The target was a predicted transcriptional regulator from Paenibacillus.

Target sequence: MGMTVIKTMGELIQDTRRALDITLTQLSEMSGIPKGTISKIEKGDVKRPEFETIRPLAMVLKIPLETLIDYYIETGLLINQQNTI

Starting antibody Fv, numbered sequentially along each chain: VH: QVQLQQSGPRLVRPSQTLSLTCAISGDSVSNSTVTWSWIRQSPSRGLEWLGRTLIIGFVRNDYAVSVKSRITVNPDTSRNQFTLQLNSVTPEDTALYYCARASPPDGDSSRNVFDYWGQGTLVTVSS VL: QSALTQPASVSGSPGQSITISCTGTSSDILLSDYVNWYQQHPDKAPKVLLYEVSKRPSGVSSRFSGSKSGNTASLTISGLQAEDQADYHCSSPLDISTLVFGGGTKLTVL

Here is the predicted structure of the unmutated complex.
Amino acid sequence: MGMTVIKTMGELIQDTRRALDITLTQLSEMSGIPKGTISKIEKGDVKRPEFETIRPLAMVLKIPLETLIDYYIETGLLINQQNTI
Amino acid sequence: QVQLQQSGPRLVRPSQTLSLTCAISGDSVSNSTVTWSWIRQSPSRGLEWLGRTLIIGFVRNDYAVSVKSRITVNPDTSRNQFTLQLNSVTPEDTALYYCARASPPDGDSSRNVFDYWGQGTLVTVSS
Amino acid sequence: QSALTQPASVSGSPGQSITISCTGTSSDILLSDYVNWYQQHPDKAPKVLLYEVSKRPSGVSSRFSGSKSGNTASLTISGLQAEDQADYHCSSPLDISTLVFGGGTKLTVL
């Protein structure tokens, strides 16, 4: 009862898509992102997905931009964040 | 075991706001693998999905086009419940109102079904 | 009325097979590969019968089967029994954010 599961970016995308009953094909068509790329992102196979790849997915899924930015800041996924120091 | 317990008034006057509450036990309104819906039923229209709320890293609400200008569904994590508010009701809003959880029956490999329902609240809109 | 059309009523005798249809009113119902079916007895909430067109949850009899062809999903009940007398509802995602129920079918077992 007391455990909190922290979602990865891929899990956020996948869980949101599935909650909306949207297929990978539909999300691909609406976002312009290739289906294979979406699948890899959802599975966590893309370690550092580019913000410009995630942004169209989030727009279709209506994930708030602030939520995306917080994920990138917290995980260091923004590429120009200084190298550790 | 998941249980959904509804509460709220059963008689509402036209032009007023219909408000219902669905209290959850055995699960959390913030469970990010499920969604929480309001569905109503009348003899003339059958089952009618009205809207849902889900908490999945953020709060998201989706509403049926037919009511989207009048409906609000809100989660309340501190009380483990979610609410329906339907503004400007008319007698056509008279119906049996259900809250329901939608969940994937085979875990993350399947699509959602409405697996747990509240007991239903018959709301009459009348002068 | 609904984007999903069901016959208002269907009847059959014990032991027979009957089919209830659920037809989308536009090509947008192509999302209906995710058609669910619910059974509702009087004065009770609906209960999941089938999901994703043809899959049965645990505890649902194999007498209930589902199929889809074009823009129509079908529920078939074989070996009809008195307790199958109920209302039957289909549902489908309508678009990215919404879903819809069919109008419902009252099954009478004669």

All structures and binding changes here were computed predictions, not measurements.

## Design 1

Heavy-chain F58L + light-chain I96L replaced a CDR-H2 ring lying against target Leu12, Ile63, Pro64 and Thr67, and a CDR-L3 isoleucine touching target Ile22, Met30 and Val60. Introducing them brought a steep decline in predicted binding, and the start remained the reference. No reliable pose emerged, suggesting that hydrophobicity alone was insufficient at one or both sites.

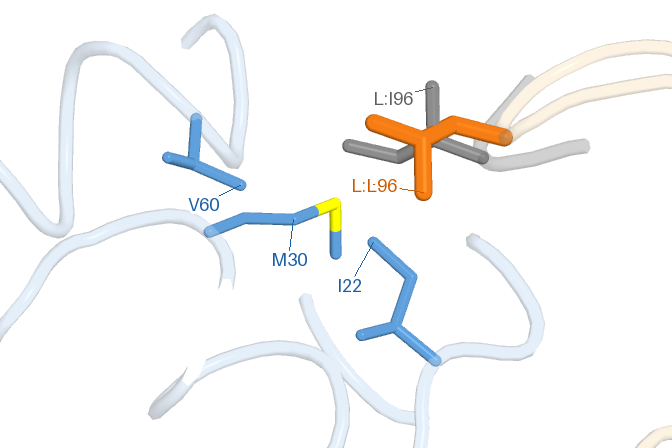
Light-chain I96L, old side chain gray and new orange, with target Ile22, Met30 and Val60 in blue. The close-ups each come from a single predicted structure, whose polar contacts are dashed; the text follows the consensus of the predictions, so the two can differ.

## Design 2

Heavy-chain F58V + light-chain L31N changed the same ring and a CDR-L1 leucine with no lasting contact. The predicted hold loosened greatly, and the antibody could not be placed confidently. Losing the ring was the likelier cause, since valine covers much less surface.

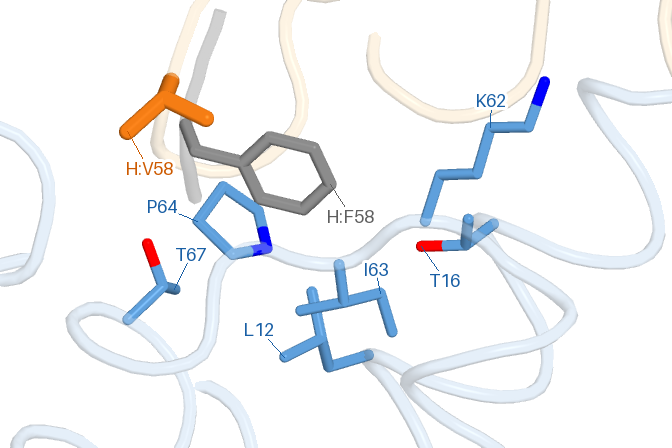
Heavy-chain F58V with target Leu12, Ile63, Pro64 and Thr67.

## Design 3

Heavy-chain L54F + S110E replaced a CDR-H2 leucine grazing target Ala19 and a CDR-H3 serine without a steady partner. The pair was predicted to bind far better and became the reference. Phe54 lay against target Ala19 and Leu20, and Glu110 formed salt bridges with target Arg17 and Arg18, although heavy-chain Asn112 lost its hydrogen bond to target Ala19. Fuller packing and complementary charge along this helix may both have helped.

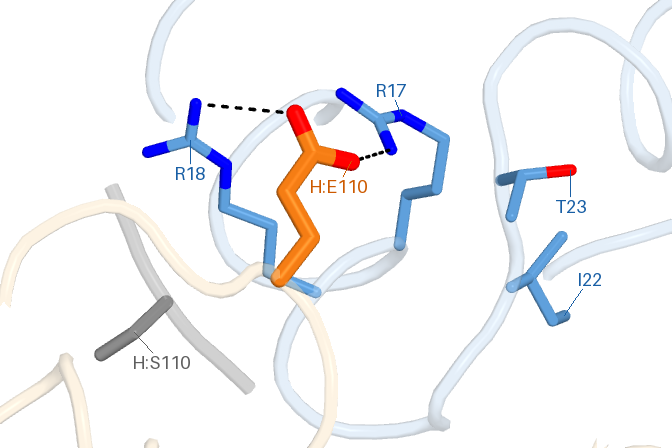
Heavy-chain S110E with target Arg17 and Arg18.

## Design 4

Heavy-chain R60D + N112I removed a CDR-H2 arginine that touched target Leu20 and hydrogen-bonded to the Leu61 backbone, and a CDR-H3 asparagine bonded to target Arg18 and Asp21. Predicted affinity went down. Asp60 only brushed target Lys62, and Ile112 rested on target Arg18, probably a poor exchange for the hydrogen bonds.

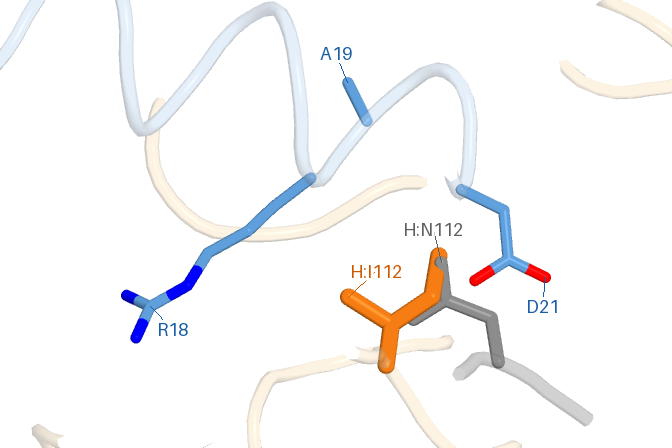
Heavy-chain N112I with target Arg18, Ala19 and Asp21.

## Design 5

Heavy-chain S32M + E110Y replaced a CDR-H1 serine hydrogen-bonded to target Lys7 and the glutamate paired with target Arg17 and Arg18. Modelled binding regressed sharply from the reference. Met32 and Tyr110 still touched target Lys7 and Arg18 respectively, but bulk apparently could not substitute for polar bonds to these basic residues.

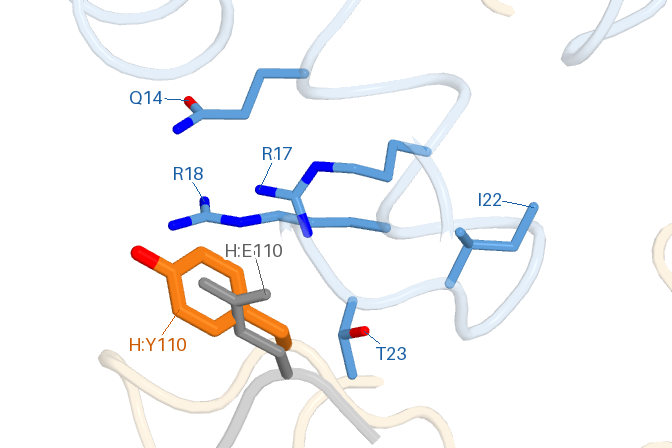
Heavy-chain E110Y with target Arg17 and Arg18.

## Design 6

Heavy-chain T33K + I56V changed an unengaged CDR-H1 threonine and a CDR-H2 isoleucine touching target Asp15 and Thr16. Carrying both, the antibody was expected to attach more firmly, and it became the reference. Target Asp15 now had a salt bridge from Lys33, packing from Val56 and a hydrogen bond from heavy-chain Ser32. The charge pairing plausibly helped, though neither replacement was tested alone.

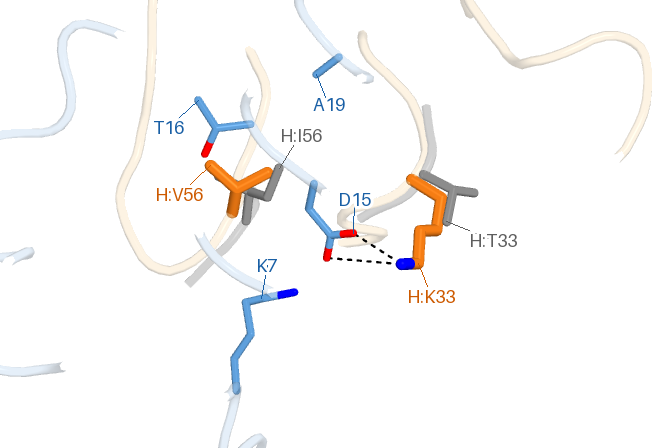
Heavy-chain T33K + I56V with target Lys7, Asp15 and Thr16.

## Design 7

Heavy-chain R60W + light-chain L31S replaced the arginine at target Leu20 and Leu61 and a leucine skimming target Gln26. The result was a decline in predicted binding. Trp60 kept the arginine's contacts and added target Lys62, but heavy-chain Arg111 lost its salt bridge to target Asp21, and light-chain Ile96 and Ser97 lost target Val60 and Lys62. Those losses elsewhere may explain the decline.

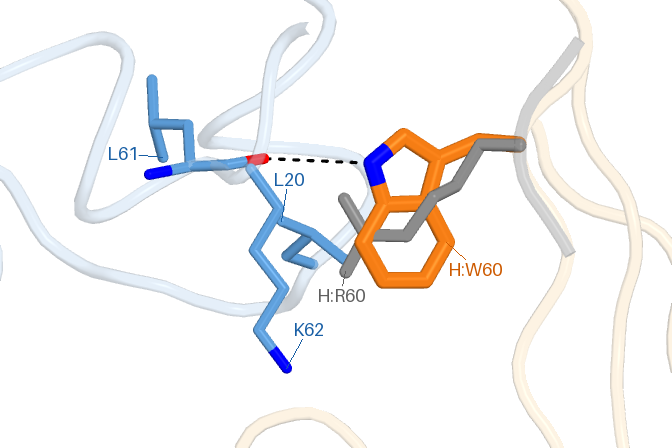
Heavy-chain R60W with target Leu20, Leu61 and Lys62.

## Design 8

Heavy-chain K33T + N112D removed the lysine paired with target Asp15 and the amide bonded to target Arg18 and Asp21. The computed hold loosened drastically, leaving no dependable pose. Earlier designs had docked with Thr33, so repulsion between the new aspartate and target Asp21 probably compounded the lost salt bridge.

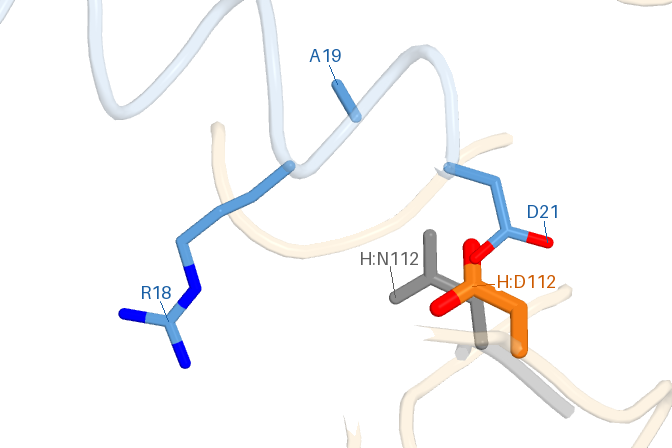
Heavy-chain N112D with target Arg18, Ala19 and Asp21.

## Design 9

Heavy-chain V56L + F58L altered the valine on target Asp15 and the ring on the target's Leu12, Ile63, Pro64 and Thr67 patch. Against the reference, predicted binding was far worse. Leu56 reached target Lys7, Asp15 and Thr16, but Leu58 merely grazed target Thr67. The vacated patch seemed to outweigh the added contacts.

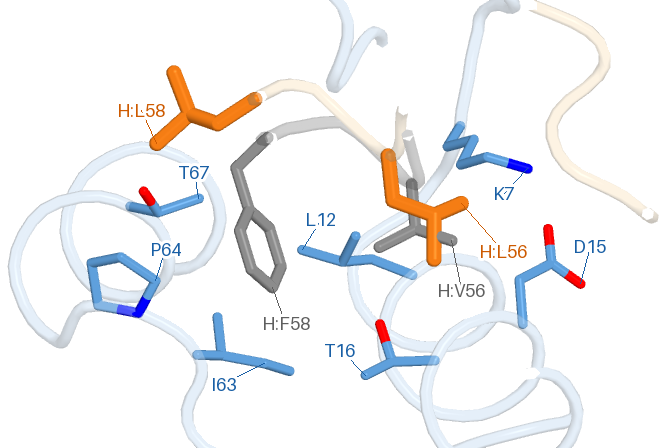
Heavy-chain V56L + F58L with target Leu12, Asp15, Ile63 and Thr67.

## Design 10

Heavy-chain S32N + light-chain Y34F changed the serine bonded to target Lys7 and Asp15 and a CDR-L1 tyrosine against target Thr23 and Gln26. Predicted affinity stayed roughly level, and the reference stood. Asn32 made only glancing contact, while Phe34 met target Asp21 and Thr23. Neither hydroxyl appeared essential.

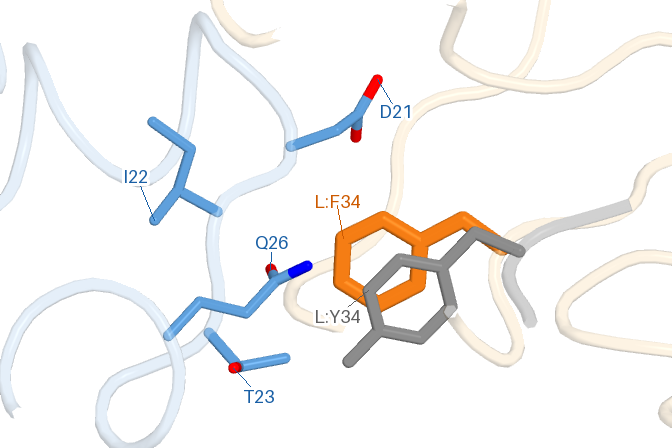
Light-chain Y34F with target Asp21, Thr23 and Gln26.

## Design 11

Heavy-chain K33E + E110R reversed the charges facing target Asp15 and Arg17. This was a large regression in modelled binding. Glu33 had no stable contact, and Arg110 kept only the packing on target Thr23. Both salt bridges were gone, presumably because like charges now faced each other.

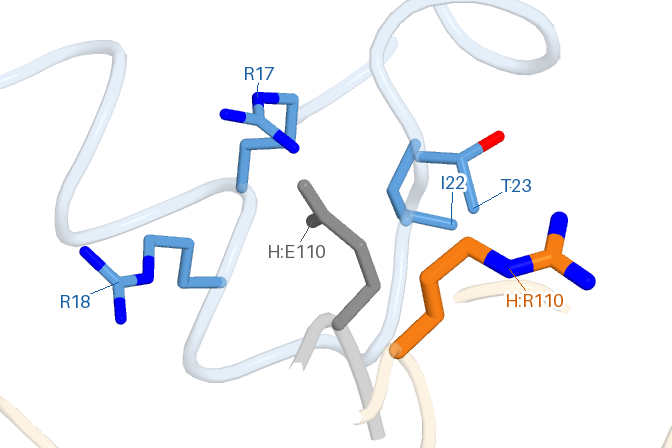
Heavy-chain E110R with target Arg17, Arg18 and Thr23.

## Design 12

Heavy-chain G57Y + light-chain Y34L replaced a CDR-H2 glycine just reaching target Lys7, Thr67 and Tyr71, and the tyrosine on target Thr23 and Gln26. The antibody was expected to attach about as firmly, so the reference stayed. Tyr57 packed against target Met3, Thr67 and Tyr71 and hydrogen-bonded to Glu74, while light-chain Leu34 met target Asp21 and Thr23. The contacts did not explain the absence of a gain.

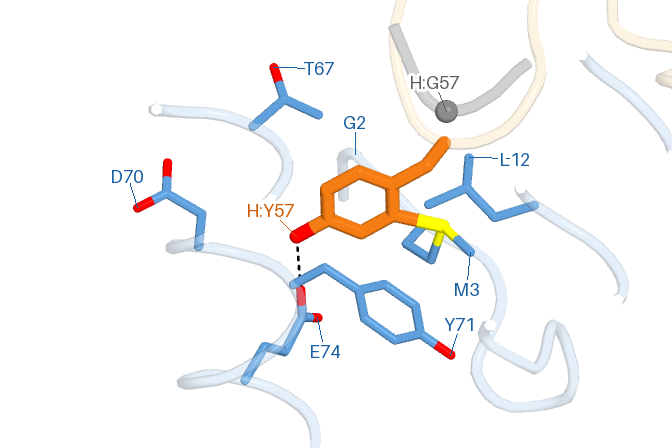
Heavy-chain G57Y with target Met3, Thr67, Tyr71 and Glu74.

## Design 13

Heavy-chain R60L + light-chain I96D replaced the arginine at target Leu20 and Leu61 and the isoleucine on target Ile22 and Val60. Introducing them cut predicted binding severely. Leu60 touched only target Lys62, Asp96 disengaged, and heavy-chain Arg111 and Asn112 lost bonds to target Asp21. Leucine's side chain cannot hydrogen-bond, and aspartate probably suited the nonpolar patch poorly.

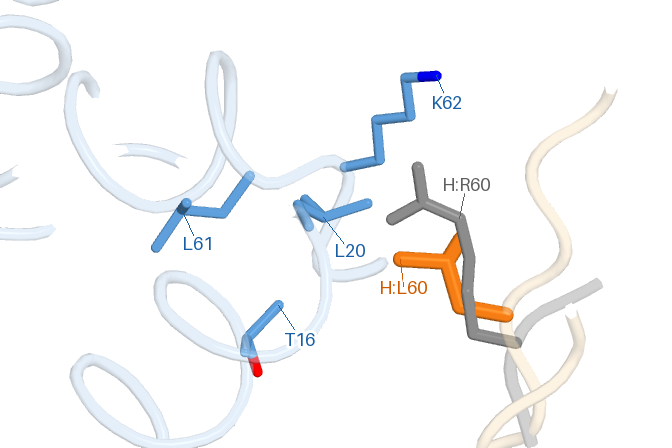
Heavy-chain R60L with target Leu20, Leu61 and Lys62.

## Design 14

Light-chain Y34L + I96V shrank the tyrosine on target Thr23 and Gln26 and the isoleucine on target Ile22 and Val60. The predicted hold tightened, making this the reference. Leu34 lay against target Asp21 and Thr23, and Val96 against target Ile22 and Met30. Smaller nonpolar residues may have fitted better together, but the contacts gave no clear reason, and Y34L had brought no gain alongside heavy-chain G57Y.

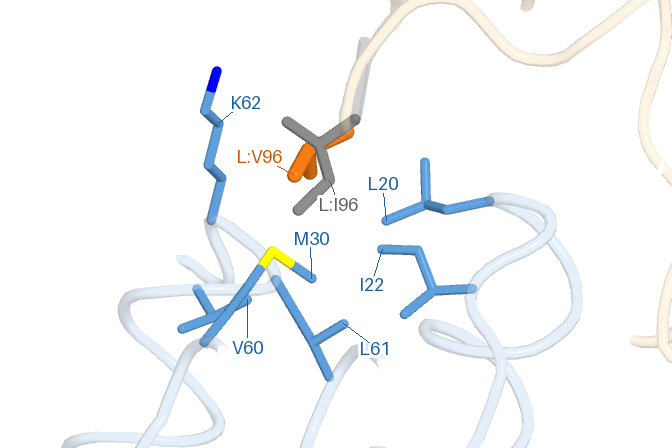
Light-chain I96V with target Ile22, Met30 and Val60.

## Design 15

Heavy-chain V56N + F58L changed the valine touching target Asp15 and the ring spanning the target's Leu12 patch. The pair was predicted to bind far worse than the reference and gave no trustworthy pose. As in the earlier Phe58 replacements, the missing ring was the likely, though unisolated, cause.

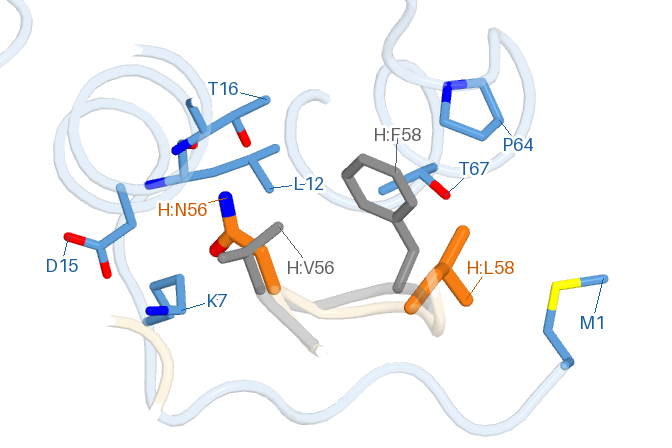
Heavy-chain V56N + F58L laid onto the reference pose, with target Leu12, Asp15, Pro64 and Thr67.

## Design 16

Heavy-chain R52G + V56W replaced a CDR-H2 arginine lightly touching target Ala19 and Leu20, and the valine on target Asp15. Computed affinity fell steeply. Gly52 made no lasting contact, and Trp56 reached target Lys7, Leu12 and Tyr71, while heavy-chain Phe54 and Phe58 lost target Leu20 and Leu12 respectively. Tryptophan may have crowded its neighbours, or glycine may have loosened the loop.

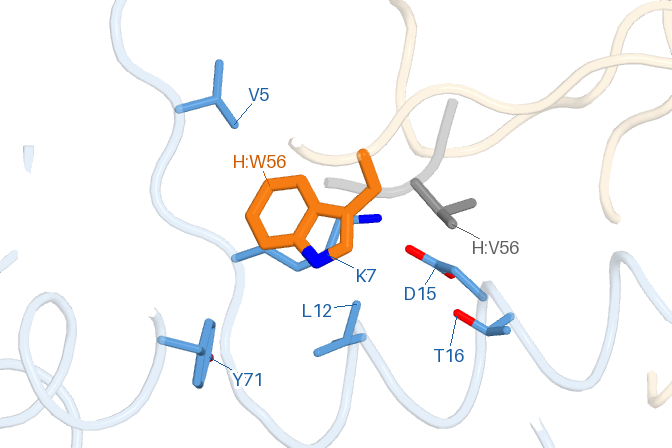
Heavy-chain V56W with target Lys7, Leu12 and Tyr71.

## Design 17

Heavy-chain R60V + S109A changed the arginine at target Leu20 and Leu61 and a CDR-H3 serine whose backbone bonded to target Arg18. Predicted binding regressed heavily. Ala109 kept that bond, whereas Val60 fell out of contact and heavy-chain Phe58 and Asn112 lost some of their interactions. Removing the arginine was therefore the likelier cause.

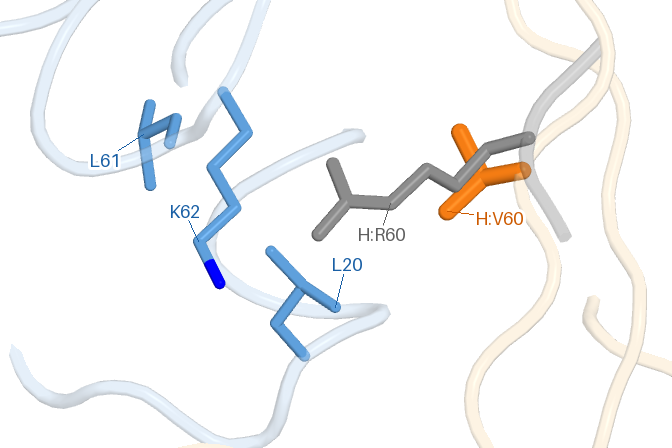
Heavy-chain R60V with target Leu20, Leu61 and Lys62.

## Design 18

Heavy-chain G107P + light-chain V96I replaced a CDR-H3 glycine brushing target Arg18 and the valine on target Ile22 and Met30. The antibody was expected to attach with similar firmness, and the reference was kept. The Pro107 backbone bonded to target Arg18, and Ile96 added target Val60. Either branched residue seemed acceptable at light-chain 96, unless the proline masked a difference.

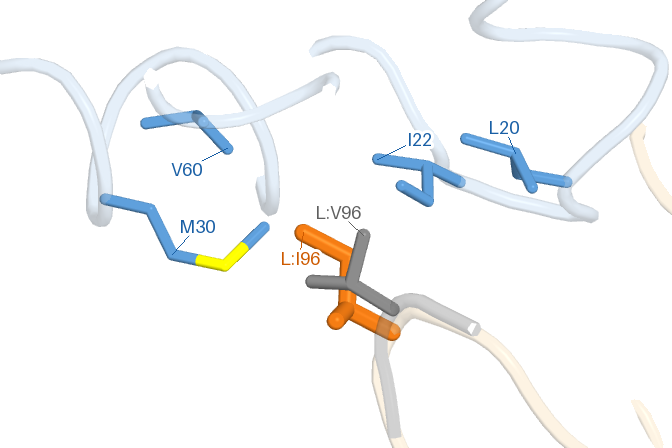
Light-chain V96I with target Ile22, Met30 and Val60.

## Overall assessment

Design 14 was the best, with far better predicted binding than the start. It carried heavy-chain T33K + L54F + I56V + S110E and light-chain Y34L + I96V.

Its sequence: VH: QVQLQQSGPRLVRPSQTLSLTCAISGDSVSNSKVTWSWIRQSPSRGLEWLGRTFIVGFVRNDYAVSVKSRITVNPDTSRNQFTLQLNSVTPEDTALYYCARASPPDGDSERNVFDYWGQGTLVTVSS VL: QSALTQPASVSGSPGQSITISCTGTSSDILLSDLVNWYQQHPDKAPKVLLYEVSKRPSGVSSRFSGSKSGNTASLTISGLQAEDQADYHCSSPLDVSTLVFGGGTKLTVL

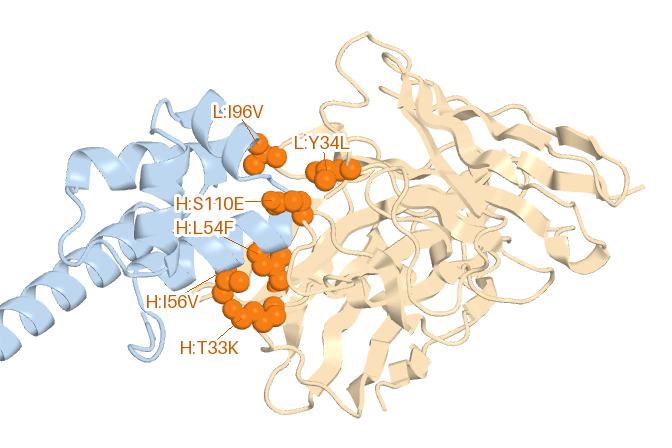
The final complex, target pale blue and antibody pale orange, with side chains that differ from the start as orange spheres.

Because replacements came in pairs, preferences at single positions remained inferences. On the heavy chain, the predictions favored Phe58 on the target's Leu12, Ile63 and Pro64 patch, Phe54 over target Ala19 and Leu20, and Arg60 reaching the target's Leu61 backbone. They also favored matched polar partners: heavy-chain Lys33 for target Asp15, heavy-chain Glu110 for target Arg17, and heavy-chain Arg111 and neutral Asn112 for target Asp21. Modest nonpolar side chains suited heavy-chain 56 and light-chain 34 and 96.

The predictions argued against replacing heavy-chain Phe58, Arg60 or Asn112, reversing the paired charges, enlarging heavy-chain 56, or putting an acid at light-chain 96. Extra contacts from heavy-chain 57 and 107 brought no evident predicted gain.